# Designing a minibinder against ribosomal protein bS20

The site posed a mixed chemical problem: a binder had to cover a strip of methionines and other nonpolar side chains while accommodating the arginines and lysines around it. The target was small ribosomal subunit protein bS20 from Synechococcus sp., and the binder was a helical miniprotein of 67 residues. No measurements enter this account; all structures and outcomes were computed.

Target sequence: MANNNSAKKRIEIAERNRLRNRTYKSSMRTLMKRCFSACDAYGSAPGEEAKASVQASLREAFSKIDKAVKVGVLHRNNGANQKSRLSSAVRKVLEPTS

Starting binder: QRRGRWRRWFRERRRRRRAAGEEDEDDAEDEEEIAEELDDYPGPIAQAFAEFWASFLDAMRANARQQ

Predicted starting complex, target first:
């Protein structure tokens, strides 16, 4: 007799993983929107409060990336790469080339 | 002044992935939501975040394939 329990389990695991990935993508999208809104505000009106807002949003995004690695949504090496890319994007706004 | 620049940018990337045999259904919605937002930002900011988002989604796809 075929083992339908094994096939059913694989379907349930795949769906759970898909939902988890979607949850992390949605959260990261929200934090990213917050981050580039803060970056735009800094570019329009530079100041210490605007800079602090950019840095706070960056810290929140880093925390989410770290969590994604911890739960298995991202590989460890990709987590470090994504933090680096996001930091570089923010730095271009905060420290324009002279 | 035409809107839709970033939707087209992501669409071209999806076309290249599809030609390489990769699936992109769920990511298309994620890309378009960001693309719509990016149209309202200065080009350098929009470019940097578009590249970040594309890379983040690539990383999630690559990790899912290894499972």
């Amino acid at each position: 007799m075929a083992n339908n329990n094994s096939a059913k389990k694989r379907i349930e695991i795949a769906e759970r993983n898909r939902l988890r990935n979607r949850t992390y993508k949605s959260s990261m999208r929200t934090l990213m929107k917050r981050c580039f809104s803060a970056c735009d505000a800094y570019g329009s009106a530079p100041g210490e409060e605007a800079k602090a807002s950019v840095q706070a949003s960056l810290r929140e995004a880093f925390s989410k990336i770290d969590k994604a690695v911890k739960v298995g949504v991202l590989h460890r090496n990709n987590g470090a790469n994504q933090k680096s890319r996001l930091s570089s994007a923010v730095r271009k706004v905060l420290e324009p080339t002279s | 002044q035409r809107r839709g620049r970033w939707r087209r940018w992501f669409r071209e990337r999806r076309r290249r992935r599809r030609a390489a045999g990769e699936e992109d259904e769920d990511d298309a919605e994620d890309e378009e939501e960001i693309a719509e937002e990016l149209d309202d930002y200065p080009g350098p900011i929009a470019q940097a975040f578009a590249e970040f988002w594309a890379s983040f989604l690539d990383a999630m796809r690559a990790n899912a394939r290894q499972q």

At the start, the binder's second helix offered acidic side chains to target Lys25 and Arg29. Its third helix laid Phe49, Phe52, Trp53 and Phe56 across the surface around target Met28 and Met32. Each candidate was compared with the parent sequence, meaning the best design up to that point.

## The second helix and adjoining loop

The first candidate, with isoleucine in place of Glu37 and phenylalanine in place of Tyr41, brought no predicted change from the parent sequence and was set aside. Binder Ile37 touched target Lys33 and Phe36, as the glutamate had. The ring at 41 stayed on target Phe36 but exchanged Ser37 and Asp40 for Cys39, apparently an even trade.

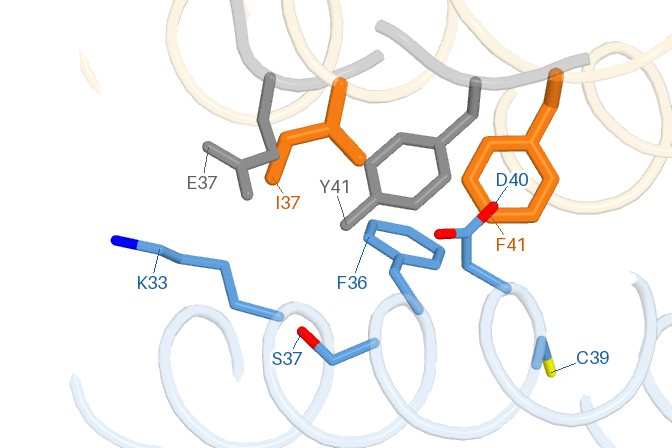
Isoleucine in place of Glu37 and phenylalanine in place of Tyr41, with old side chains gray, new ones orange, and target residues, including Lys33, Phe36 and Asp40, blue. These views use one predicted model apiece and draw its polar contacts as dashes; the description keeps to bonds found in a majority of the models.

Valine in place of Ile34 was evaluated with proline in place of Ala48. This candidate was predicted to bind about as strongly as the parent sequence and was not kept. The shorter valine held target Arg29 and Met32 but no longer reached Lys33, while proline took over alanine's contact with target Ala89.

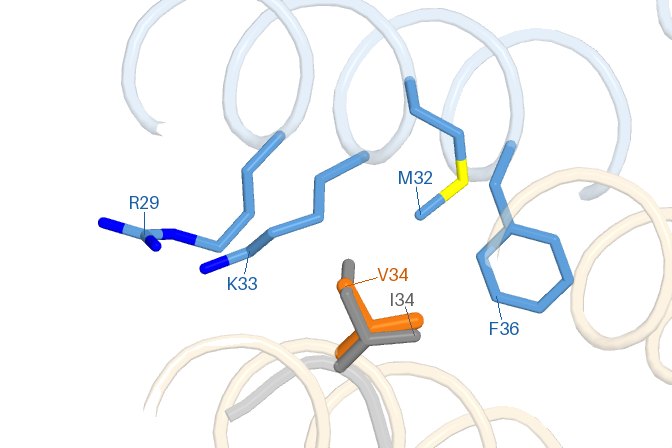
Valine in place of Ile34, beside target Arg29, Met32, Lys33 and Phe36.

## Polar contacts along the third helix

With phenylalanine in place of Tyr41 and aspartate in place of Ser55, the binder underperformed the parent sequence in the predictions. Binder Phe41 touched only target Phe36. The serine's hydrogen bonds to target Gln82 and Arg85 gave way to a salt bridge with Arg85, which may not have repaid the losses at both sites.

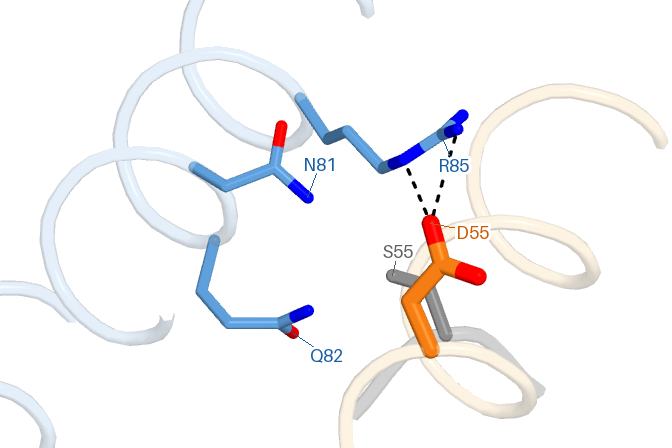
Aspartate in place of Ser55, beside target Asn81, Gln82 and Arg85.

Taken together, tyrosine in place of Leu38 and isoleucine in place of Asn63 appeared to disfavor modelled binding. The tyrosine, like the leucine, reached only target Phe36. Isoleucine lay against target Val73, Leu74 and His75 but could not reproduce asparagine's hydrogen bonds to the backbone of Gly72 and Val73, one possible cost.

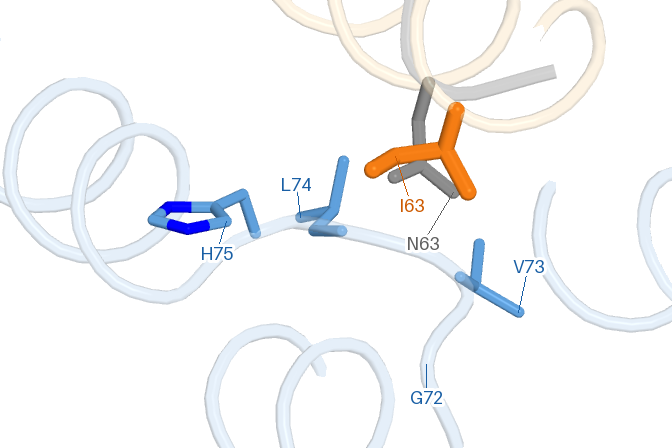
Isoleucine in place of Asn63, beside the target loop from Gly72 to His75.

## The aromatic core

The next pair, tyrosine in place of Ala48 and leucine in place of Phe49, was predicted to hurt binding. Binder Phe49 had spanned target Met32, Cys35, Phe36, Cys39, Leu86 and Ala89; leucine reached only Met32 and Phe36. A new hydrogen bond from binder Tyr48 to target Lys92 seemingly did not compensate.

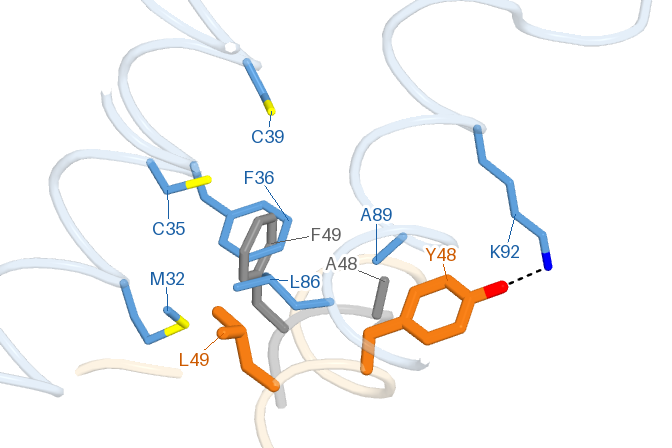
Tyrosine in place of Ala48 and leucine in place of Phe49, near target Met32, Phe36, Ala89 and Lys92.

The sequence containing tyrosine in place of Phe49 and isoleucine in place of Phe56 bound more loosely in the model. Tyrosine also kept only target Met32 and Phe36, perhaps because its hydroxyl suited the nonpolar pocket poorly. Binder Ile56 still touched target Gln82 but lost Met28, Leu74 and a backbone hydrogen bond, so either change could have been responsible.

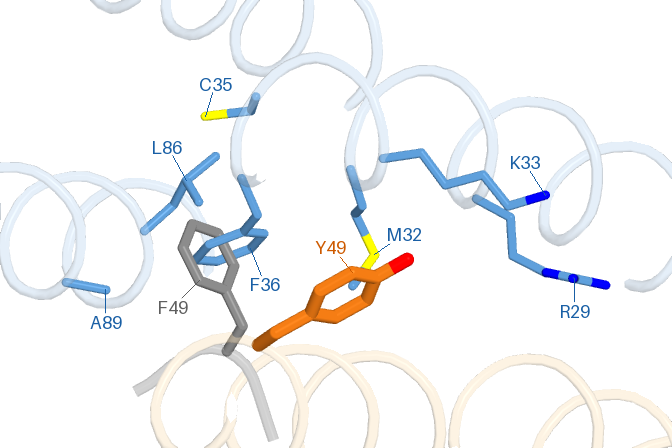
Tyrosine in place of Phe49, near target Met32, Cys35, Phe36 and Leu86.

Asparagine in place of Trp53, with glutamine in place of Ser55, was a large predicted regression. Tryptophan had covered target Met28, Arg29 and Met32, whereas the small, polar asparagine merely grazed Met32. Binder Gln55 also lacked serine's hydrogen bond to target Arg85. Uncovering the methionines was a plausible cause, though not one tested alone.

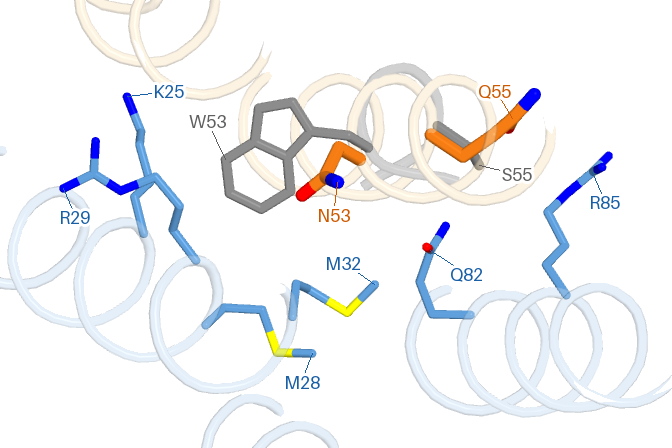
Asparagine in place of Trp53 and glutamine in place of Ser55, near target Met28, Met32, Gln82 and Arg85.

Leucine in place of Asp30 was evaluated with phenylalanine in place of Trp53. This binder was predicted to bind more strongly and replaced the starting design as the parent sequence. Leucine traded salt bridges with target Lys25 and Arg29 for packing along Lys25, Ser26 and Arg29, while binder Asp24 and Asp26 paired with target Lys25 and Arg18, respectively. Binder Phe53 kept target Met28 and Arg29 but lost Met32. The hydrocarbon stems of the basic residues may have suited leucine, though neither change could be credited separately.

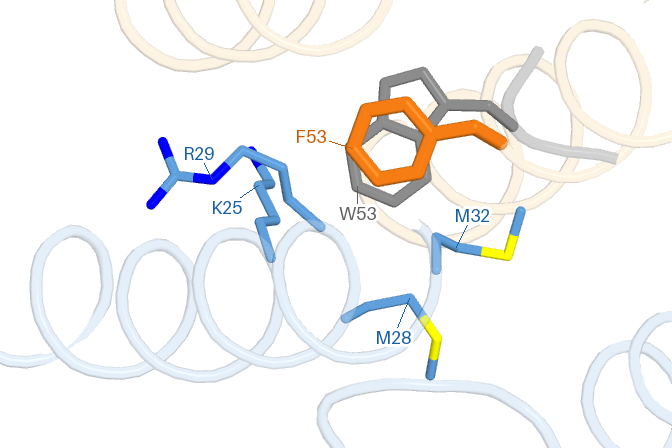
Phenylalanine in place of Trp53, beside target Lys25, Met28, Arg29 and Met32.

## Around the core

With lysine in place of Tyr41 and aspartate in place of Ser55, the modelled binder performed like the parent sequence, which was retained. Lysine preserved the contacts with target Phe36 and Asp40. Aspartate again swapped hydrogen bonds for a salt bridge to target Arg85, with no evident benefit.

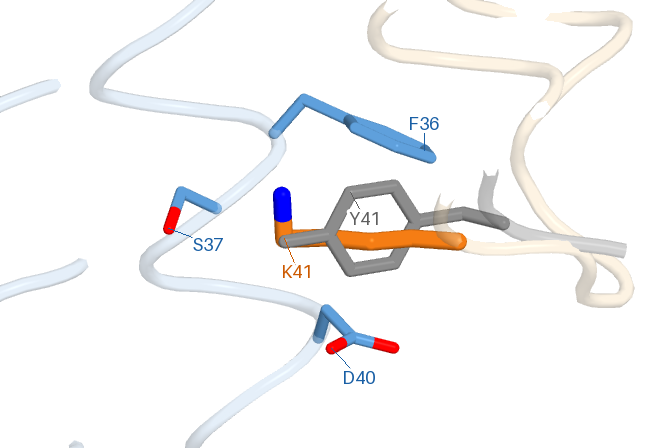
Lysine in place of Tyr41, beside target Phe36, Ser37 and Asp40.

As a pair, glutamine in place of Ala59 and alanine in place of Asn63 appeared neutral for predicted binding and were dropped. Binder Gln59 kept target Asn78, reached Gln82 and hydrogen-bonded to Asn81. That gain may have offset the loss of asparagine's hydrogen bonds to the target loop, where alanine touched only His75.

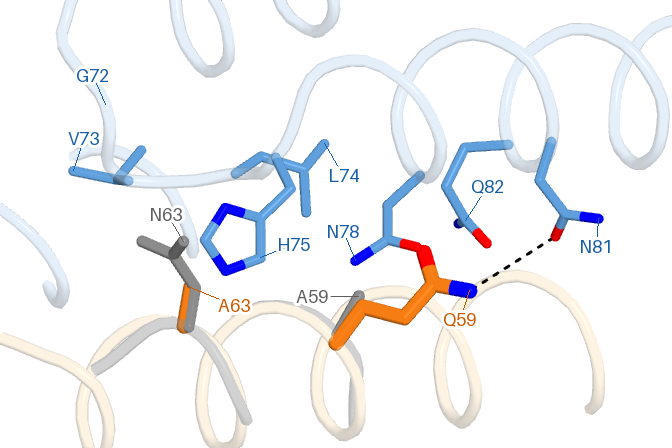
Glutamine in place of Ala59 and alanine in place of Asn63, near target Val73, His75, Asn78 and Asn81.

Next came valine in place of Ile34 and phenylalanine in place of Ala59, which left predicted binding about the same and were not adopted. The ring extended alanine's contact with target Asn78 to Asn81 and Gln82, while valine again lost target Lys33. Covering these polar amides with a ring may have offered little.

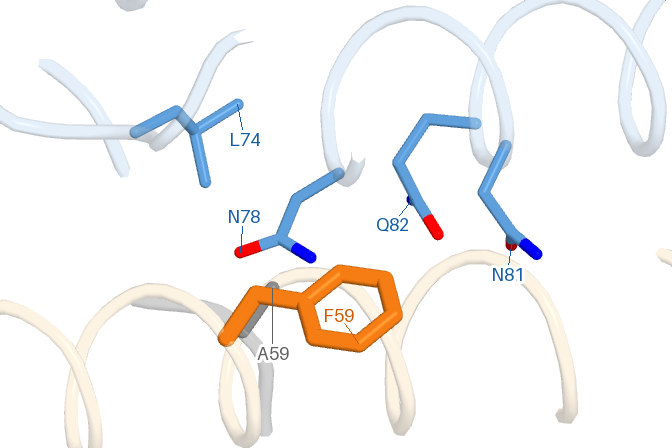
Phenylalanine in place of Ala59, beside target Leu74, Asn78, Asn81 and Gln82.

## The basic patch and the target loop

The sequence containing tyrosine in place of both Glu29 and Phe53 bound with essentially unchanged computed tightness, so the parent sequence stood. Binder Tyr53 added target Met32 and a hydrogen bond to the backbone of Lys25. Binder Tyr29 gave up a salt bridge to target Arg22 and only brushed target Arg29, so the effects may have cancelled.

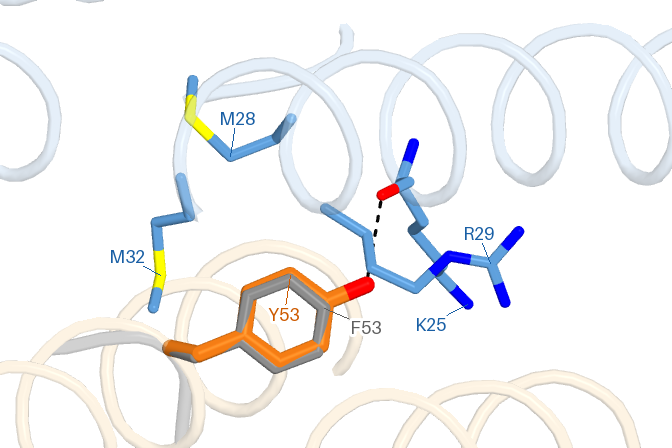
Tyrosine in place of Phe53, beside target Lys25, Met28, Arg29 and Met32.

Leucine in place of Ala46, with glutamine in place of Met60, was a predicted step back. Leucine touched only target Phe36, as alanine had. Glutamine gained a hydrogen bond to target Lys25 but lost Leu74, suggesting that an amide fitted this partly nonpolar spot less well than methionine.

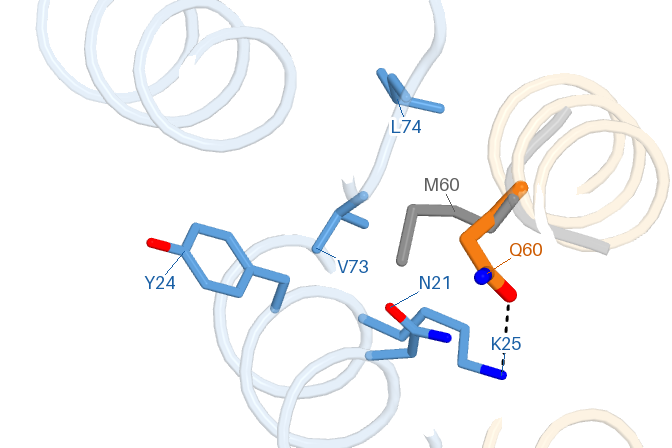
Glutamine in place of Met60, near target Asn21, Lys25, Val73 and Leu74.

With aspartate in place of Leu30 and arginine in place of Asn63, the binder was predicted to fall far short of the parent sequence. Aspartate formed salt bridges with target Arg22, Lys25 and Arg29, but packed against only Lys25, and binder Asp24 and Asp26 lost their bridges to target Lys25 and Arg18. Arginine kept the hydrogen bond to target Gly72 but not Val73. Losses at both sites may have contributed.

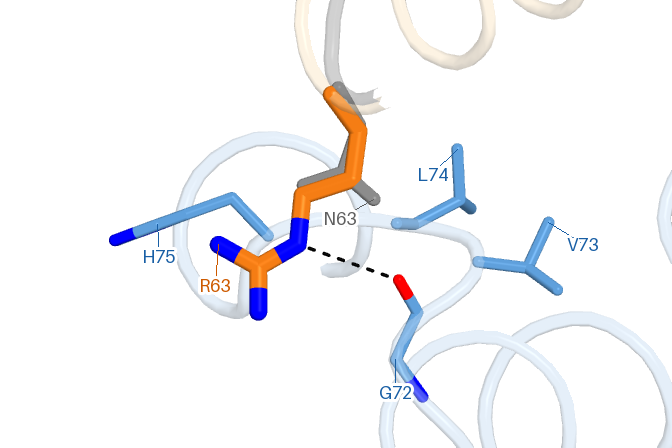
Arginine in place of Asn63, beside the target loop from Gly72 to His75.

## The surface around target Met32 and Phe36

Revisited on this parent sequence, valine in place of Ile34 and proline in place of Ala48 appeared to favor predicted binding slightly, and both were carried forward. Valine again released target Lys33, which this time formed a salt bridge with binder Glu37. Proline stayed on target Ala89. The contacts did not clearly explain the small gain from a previously neutral pair.

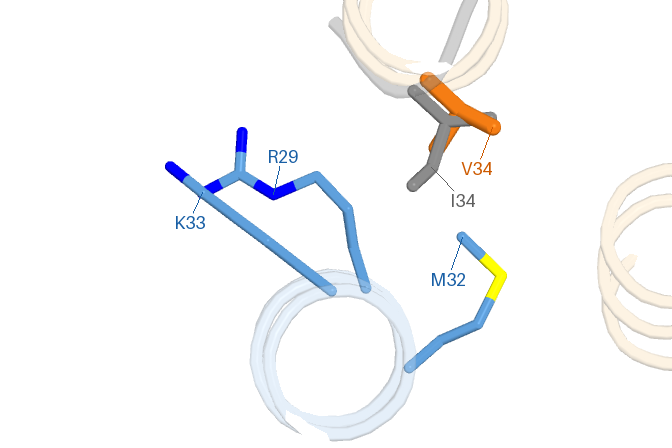
Valine in place of Ile34, beside target Arg29, Met32 and Lys33.

Isoleucine in place of Trp6 and leucine in place of Tyr41 then helped predicted binding slightly and were kept. Binder position 6 made no lasting target contact before or after. Leucine touched target Phe36 and Asp40, where tyrosine had by then touched only Phe36. It may have fitted better, though an indirect effect from position 6 remained possible.

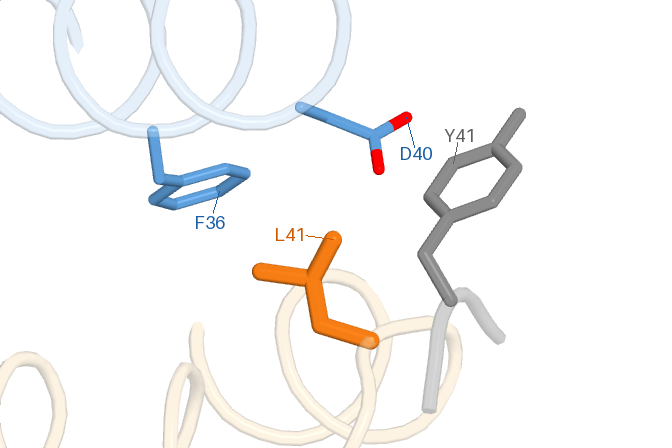
Leucine in place of Tyr41, beside target Phe36 and Asp40.

## The whole interface

The best design carried Ile6, Leu30, Val34, Leu41, Pro48 and Phe53. It was predicted to bind far better than the start, with a confidently modelled interface.

Final binder: QRRGRIRRWFRERRRRRRAAGEEDEDDAELEEEVAEELDDLPGPIAQPFAEFFASFLDAMRANARQQ

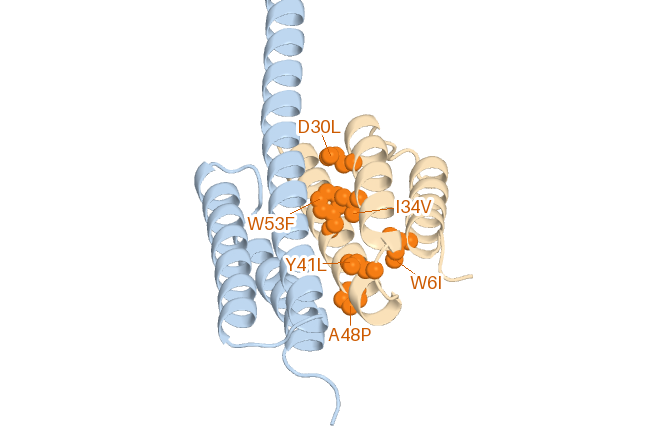
The final complex, with the target pale blue, the binder pale orange and side chains that differ from the start as orange spheres.

The predictions favored an aromatic core of binder Phe49, Phe52, Phe53 and Phe56 over target Met28, Met32, Phe36 and Leu86, although Phe52 was never varied. They favored leucine at binder position 30, flanked by acidic residues at 24, 26, 27, 29, 33 and 37 that met the target's lysines and arginines. Binder Ser55 and Asn63 supplied hydrogen bonds, and Met60 packed beside the target loop. Binder positions 34, 41, 48 and 59 accepted alternatives.

Because changes came in pairs, the cautions remain inferences. The predictions favored avoiding leucine or tyrosine at binder position 49, a small polar residue at 53, isoleucine at 56, glutamine at 60, isoleucine or arginine at 63, and a return to aspartate at 30.